Student: The target is the phosphohistidine phosphatase SixA from Rhodospirillales, and the starting design is a 67-residue minibinder.

Target: MHLYLVQHGDALPKDEDPNRPLSEKGRQDVGRMAAFLARTRPSISRVVHSGKGRAIQTALAFAETMGPGRILEEAIEGLAPDDSPTIVADVVNGWTEDTMLVGHLPHLSGLAGLLLTGEADETIVYFQPGTVLCLEHGENGHGWSVTWAVRPELLGG

Starting design: MLTPREEFEQIKKEAAEIIRNGEPAGSFMVSLEAMFAKFGLSEKERQKYWNKYDNFLLELFKELREQ

How does the binder sit?

Tutor: All the structures and binding effects here are inferred by computation, not observed. The binder mainly presents its third helix. Its L57, L58 and F61 cover a patch around the target's L60, and its Y53 hydrogen-bonds to the target's E64. Binder residues R46, D54 and R65 form salt bridges with the target's E24, R27 and E73, respectively.

Student: The first step makes two replacements in the third helix, E to I at position 43 and D to N at position 54. What do the old residues touch?

Tutor: E43 lies near the target's like-charged E16, while D54 pairs with the target's R27 and hydrogen-bonds to its Q57. The variant is predicted to bind much more weakly, with no reliable placement on the target. Asparagine cannot form aspartate's salt bridge, which may matter, but the two replacements are not separated.

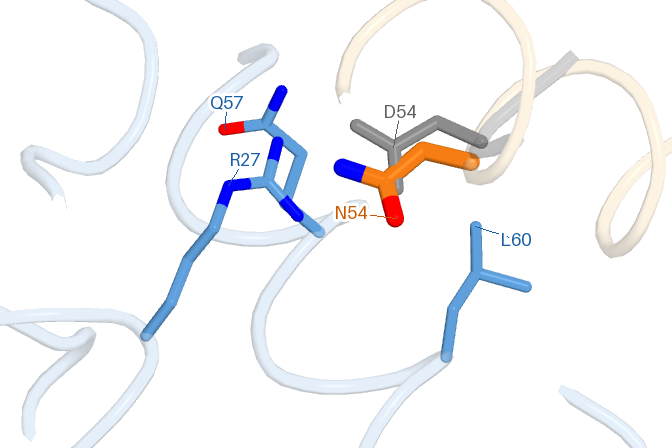
D to N at binder position 54, overlaid on the earlier pose near R27, Q57 and L60, with the old side chain gray, the new one orange and target residues blue. Dashes in these pictures mark polar contacts in a single prediction; the text counts only contacts that most of the models share.

Student: What about I to V at position 18 with F to Y at position 28?

Tutor: I18, in the first helix, grazes the target's P68, and F28, in the second, grazes its E64. Predicted binding is essentially unchanged. V18 makes no lasting contact and Y28 still only brushes E64, so these seem to be mild changes at the margin. The starting design remains the running best.

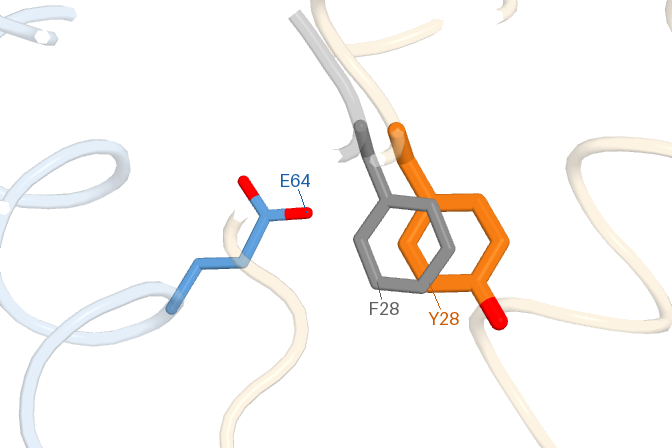
F to Y at binder position 28, with the target's E64.

Student: And F to I at position 28 with M to I at position 29?

Tutor: F28 has that light touch on E64, and M29 rests against the target's R27 and Q28. The modelled interface deteriorates, leaving the binder's position uncertain. Isoleucine branches close to the backbone and may fit this helix poorly, though either replacement could be responsible.

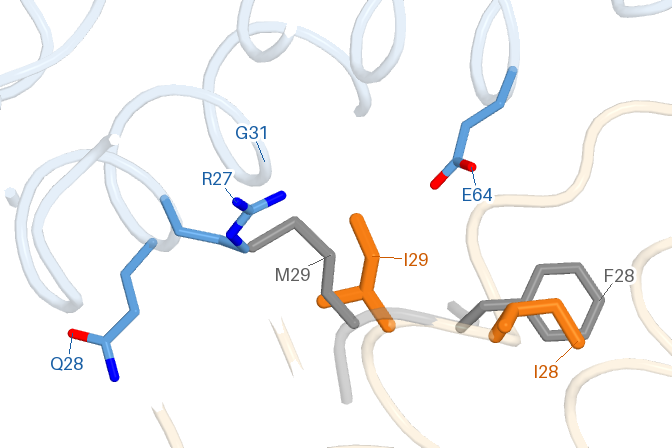
F to I at binder position 28 and M to I at position 29, with the target's R27, Q28, G31 and E64.

Student: Suppose we take F to M at position 28 and F to E at position 36.

Tutor: These second-helix rings only skim the target, F28 at E64 and F36 at E24. The design is predicted to bind more weakly, and no dependable pose emerges. The rings may support the binder's own fold, or the new glutamate may repel the target's E24.

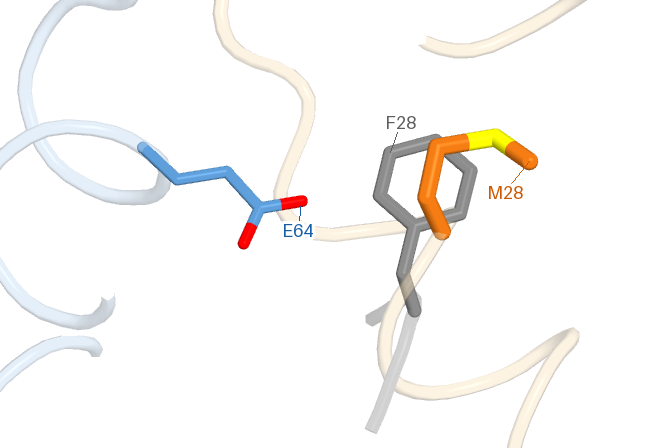
F to M at binder position 28, with the target's E64.

Student: What does F to P at position 61 do?

Tutor: F61 lies against the target's L60, A63 and E64. The modelled interface deteriorates sharply, with no trustworthy pose. Proline removes a broad hydrophobic surface and disrupts helical hydrogen bonding, and both probably hurt.

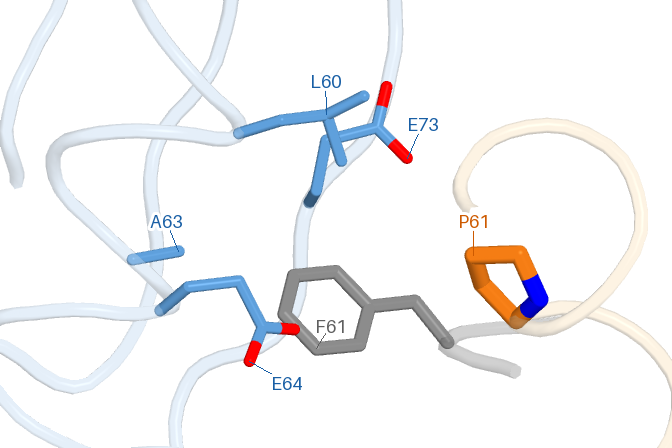
F to P at binder position 61, with the target's L60, A63, E64 and E73.

Student: How about E to T at position 43, alone?

Tutor: This is the glutamate near the target's E16. Predicted binding stays about level. T43 has no persistent contact, so the repulsion it removes was probably minor. That casts suspicion on N54 in the first step, although threonine does not tell us how isoleucine behaves at 43.

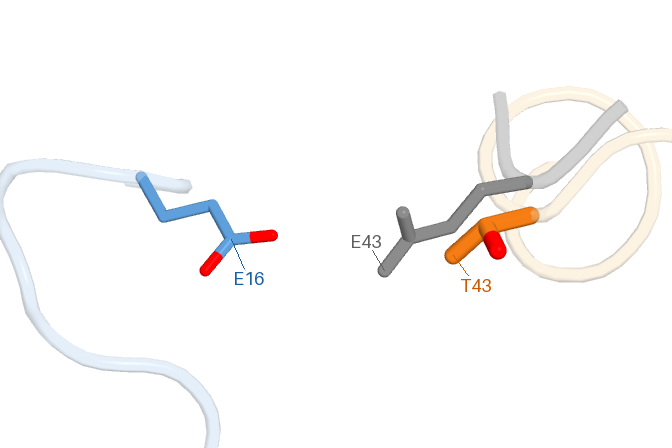
E to T at binder position 43, with the target's E16.

Student: Next is L to F at position 57.

Tutor: The binder's L57 nestles against the target's L60 and E64, in the middle of the interface. With phenylalanine, it is predicted to bind more weakly and has no well-defined placement. Both side chains are hydrophobic, so the likely trouble is a rigid ring too bulky for the space.

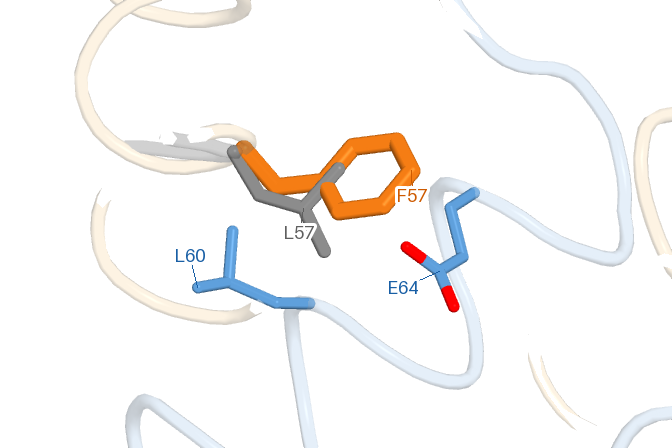
L to F at binder position 57, with the target's L60 and E64.

Student: And Y to Q at position 53?

Tutor: Y53 both leans on the target's E64 and hydrogen-bonds to it. The variant is predicted to bind far more weakly, and its pose cannot be trusted. Glutamine can donate hydrogen bonds too, but presumably lacks the reach and flat packing surface of tyrosine.

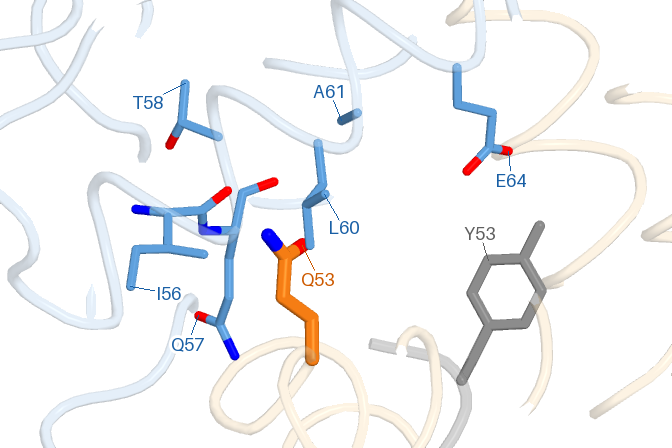
Y to Q at binder position 53, overlaid on the earlier pose with the target's I56, Q57, T58, L60, A61 and E64.

Student: What happens with F to Y at position 28 and M to R at position 29?

Tutor: As before, F28 brushes the target's E64 and M29 rests on its R27 and Q28. The modelled interface improves, and this becomes the running best, carrying both replacements forward. Y28 remains marginal, while R29 lies against the target's A61 and E64 and forms a salt bridge with E64, despite the like-charged R27 nearby. The binder's Q47 also gains a hydrogen bond to the backbone of the target's L22, and its N51 gains one to Q57. The new charge pair is a plausible explanation, but no variant isolates R29.

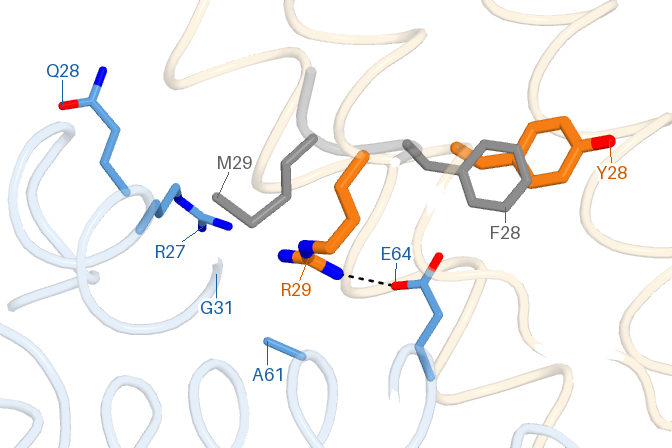
F to Y at binder position 28 and M to R at position 29, with the target's R27, Q28, G31, A61 and E64.

Student: From there, what about R to M at position 65?

Tutor: R65, near the end of the third helix, rests on the target's L72, hydrogen-bonds to the backbone of E73 and pairs with its charge. The design is predicted to bind much more weakly, with no credible pose. Methionine is long but can supply neither polar interaction, so this end probably loses its anchor.

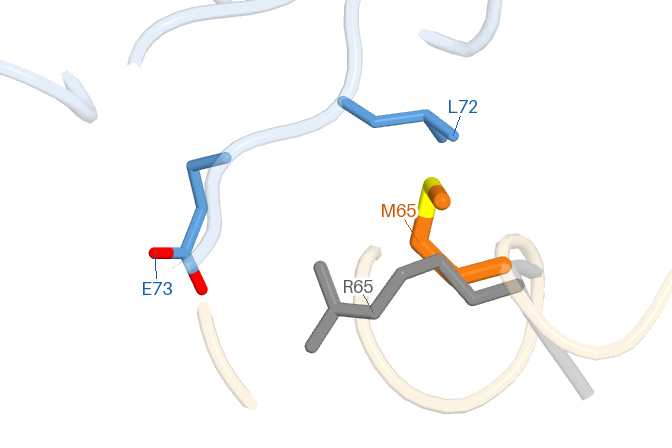
R to M at binder position 65, overlaid on the earlier pose with the target's L72 and E73.

Student: And I to Y at position 19?

Tutor: I19 reaches from the first helix to the target's loop residue P68. This design is predicted to bind much more tightly and becomes the running best. Y19 keeps the P68 contact while also pressing against and hydrogen-bonding to the target's E64. The binder's F61 now meets P68 too, though its N51 loses the bond to Q57. Tyrosine seems suited here because its ring can cover the proline while its hydroxyl reaches the glutamate.

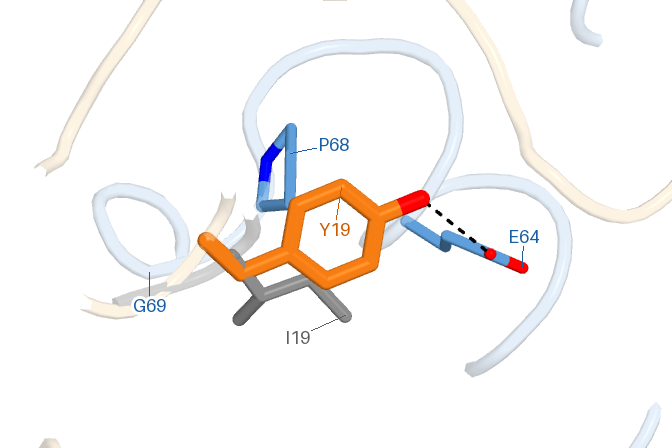
I to Y at binder position 19, with the target's E64, P68 and G69.

Student: With Y19 in place, what about P to I at position 24 and R to K at position 65?

Tutor: The binder's P24 sits in a loop with no regular target contact, and R65 holds the target's L72 and E73. The modelled interface deteriorates greatly. I24 touches the target's R70, and K65 keeps the interactions with E73 but not L72. The pose shifts, parting the binder's R29 from E64 and its Q47 from L22. A changed loop shape could be the cause, but this step alone cannot assign it.

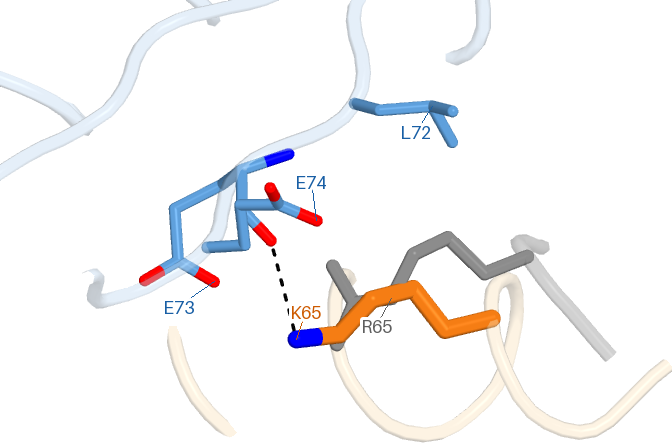
R to K at binder position 65, with the target's L72, E73 and E74.

Student: What if R to K at position 65 comes with A to E at position 37?

Tutor: A37, in the second helix, makes no regular contact, while R65 has its hold on L72 and E73. Predicted binding hardly changes, and the running best stays. E37 remains off the interface. K65 keeps the salt bridge to the target's E73, touches its R70 and hydrogen-bonds to the L72 backbone. A positive side chain that donates hydrogen bonds apparently suffices in this pairing.

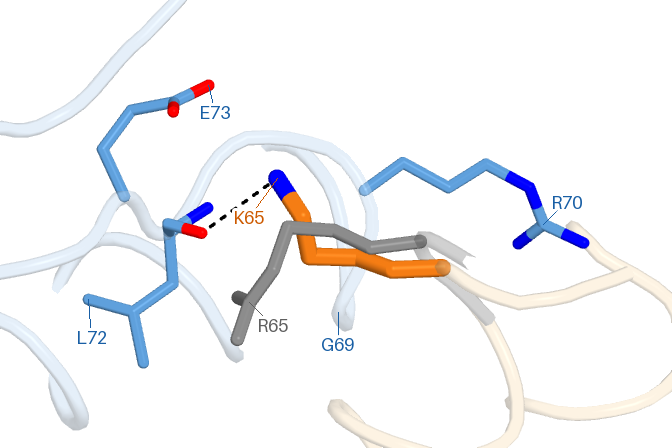
R to K at binder position 65, with the target's G69, R70, L72 and E73.

Student: And P to I at position 24 by itself?

Tutor: That proline has no sustained contact with the target. The variant is predicted to bind far more weakly. I24 makes no lasting contact either, yet the binder's Y19 loses its packing and hydrogen bond with the target's E64. Proline probably shapes the loop that positions the first two helices, and its loss could account for the earlier drop alongside K65.

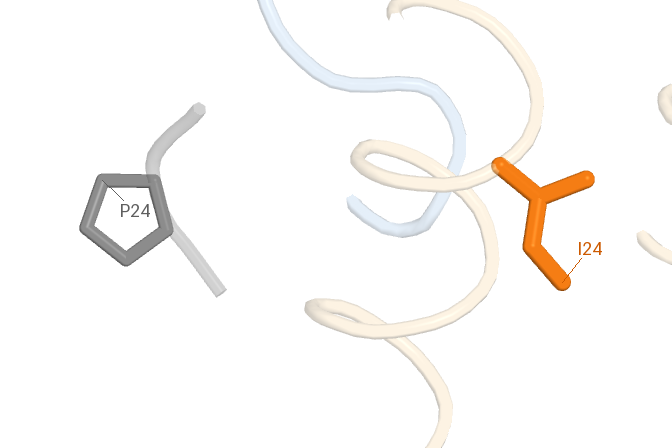
P to I at binder position 24, with the old binder overlaid on the new pose and no target residue near enough to draw.

Student: How does A to E at position 37 fare alone?

Tutor: A37 stands clear of the target. The modelled interface is about the same. E37 stays clear as well, which likely explains the tolerance, and it is not carried forward.

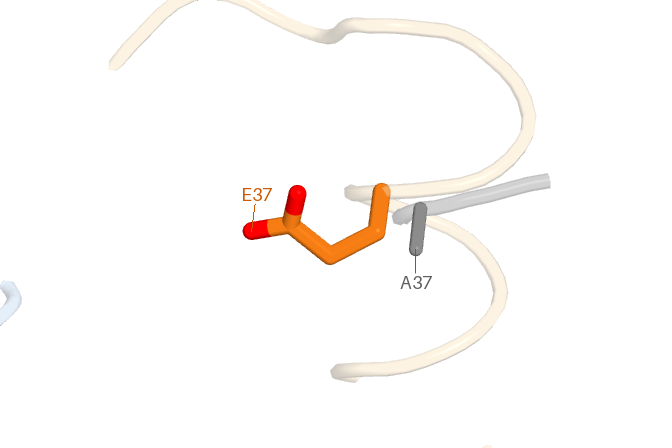
A to E at binder position 37, with no target residue near enough to draw.

Student: What about S to I at position 27 with R to F at position 29?

Tutor: The binder's loop residue S27 touches the target's T65, and R29 lies on its A61 and pairs with E64. The modelled interface deteriorates severely. I27 has no stable contact, and F29 rests on the target's G31 instead. Losing the salt bridge may contribute, as may crowding the loop, but their shares are unknown.

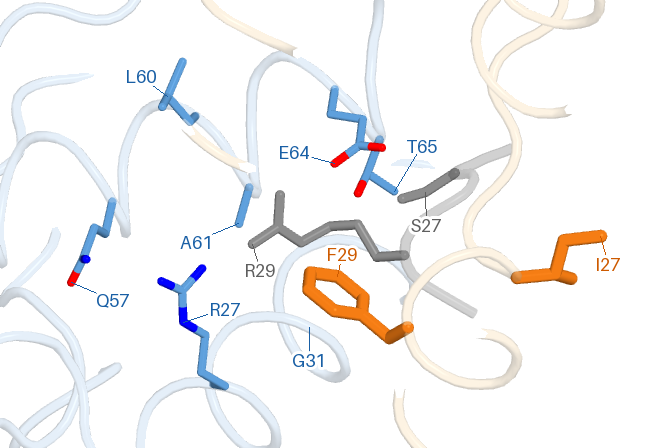
S to I at binder position 27 and R to F at position 29, with the target's R27, G31, Q57, L60, A61, E64 and T65.

Student: And R to M at position 65, now that Y19 is present?

Tutor: R65 still engages the target's L72 and E73. Once more the variant is predicted to bind much more weakly, without a reliable pose. Y19 apparently cannot make up for losing the charge and hydrogen bond that both arginine and lysine provide.

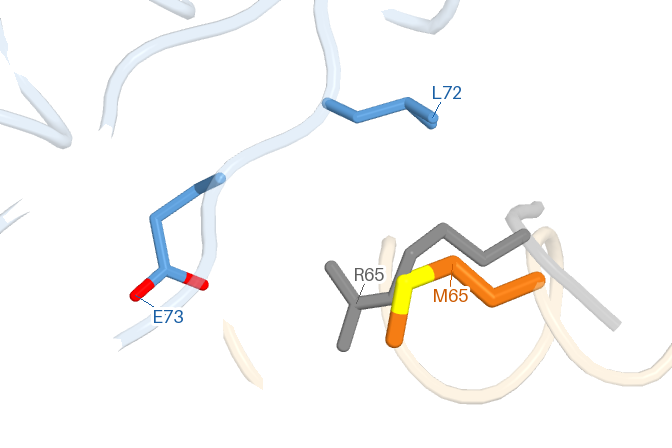
R to M at binder position 65, overlaid on the earlier pose with the target's L72 and E73.

Student: Which design is best overall?

Tutor: The one with I to Y at position 19, F to Y at position 28 and M to R at position 29. It is predicted to bind much more tightly than the start, and its interface is modelled with confidence.

Final design: MLTPREEFEQIKKEAAEIYRNGEPAGSYRVSLEAMFAKFGLSEKERQKYWNKYDNFLLELFKELREQ

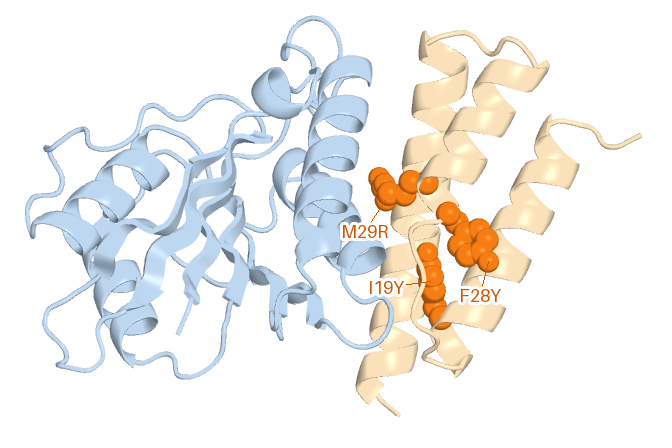
The final complex, with the target pale blue, the binder pale orange and side chains that differ from the start as orange spheres.

Student: So what does this target want from a binder?

Tutor: The predictions favor surrounding the target's E64 with tyrosines at binder positions 19 and 53, which both pack and hydrogen-bond. Arginine at 29 joins them, though its benefit appears only together with Y28. Over the target's L60, they favor a hydrophobic face with leucine at 57 and phenylalanine at 61, supported by L58, which is never varied.

At the edges, they favor a positive side chain at binder position 65 for the target's E73 and, less certainly, aspartate at 54 for its R27. Binder positions 37 and 43 tolerate the single replacements tried. The predictions argue against a bulky ring at 57, proline at 61, glutamine at 53, methionine at 65, and trading the loop proline at 24 for isoleucine, even though that proline makes no lasting contact with the target.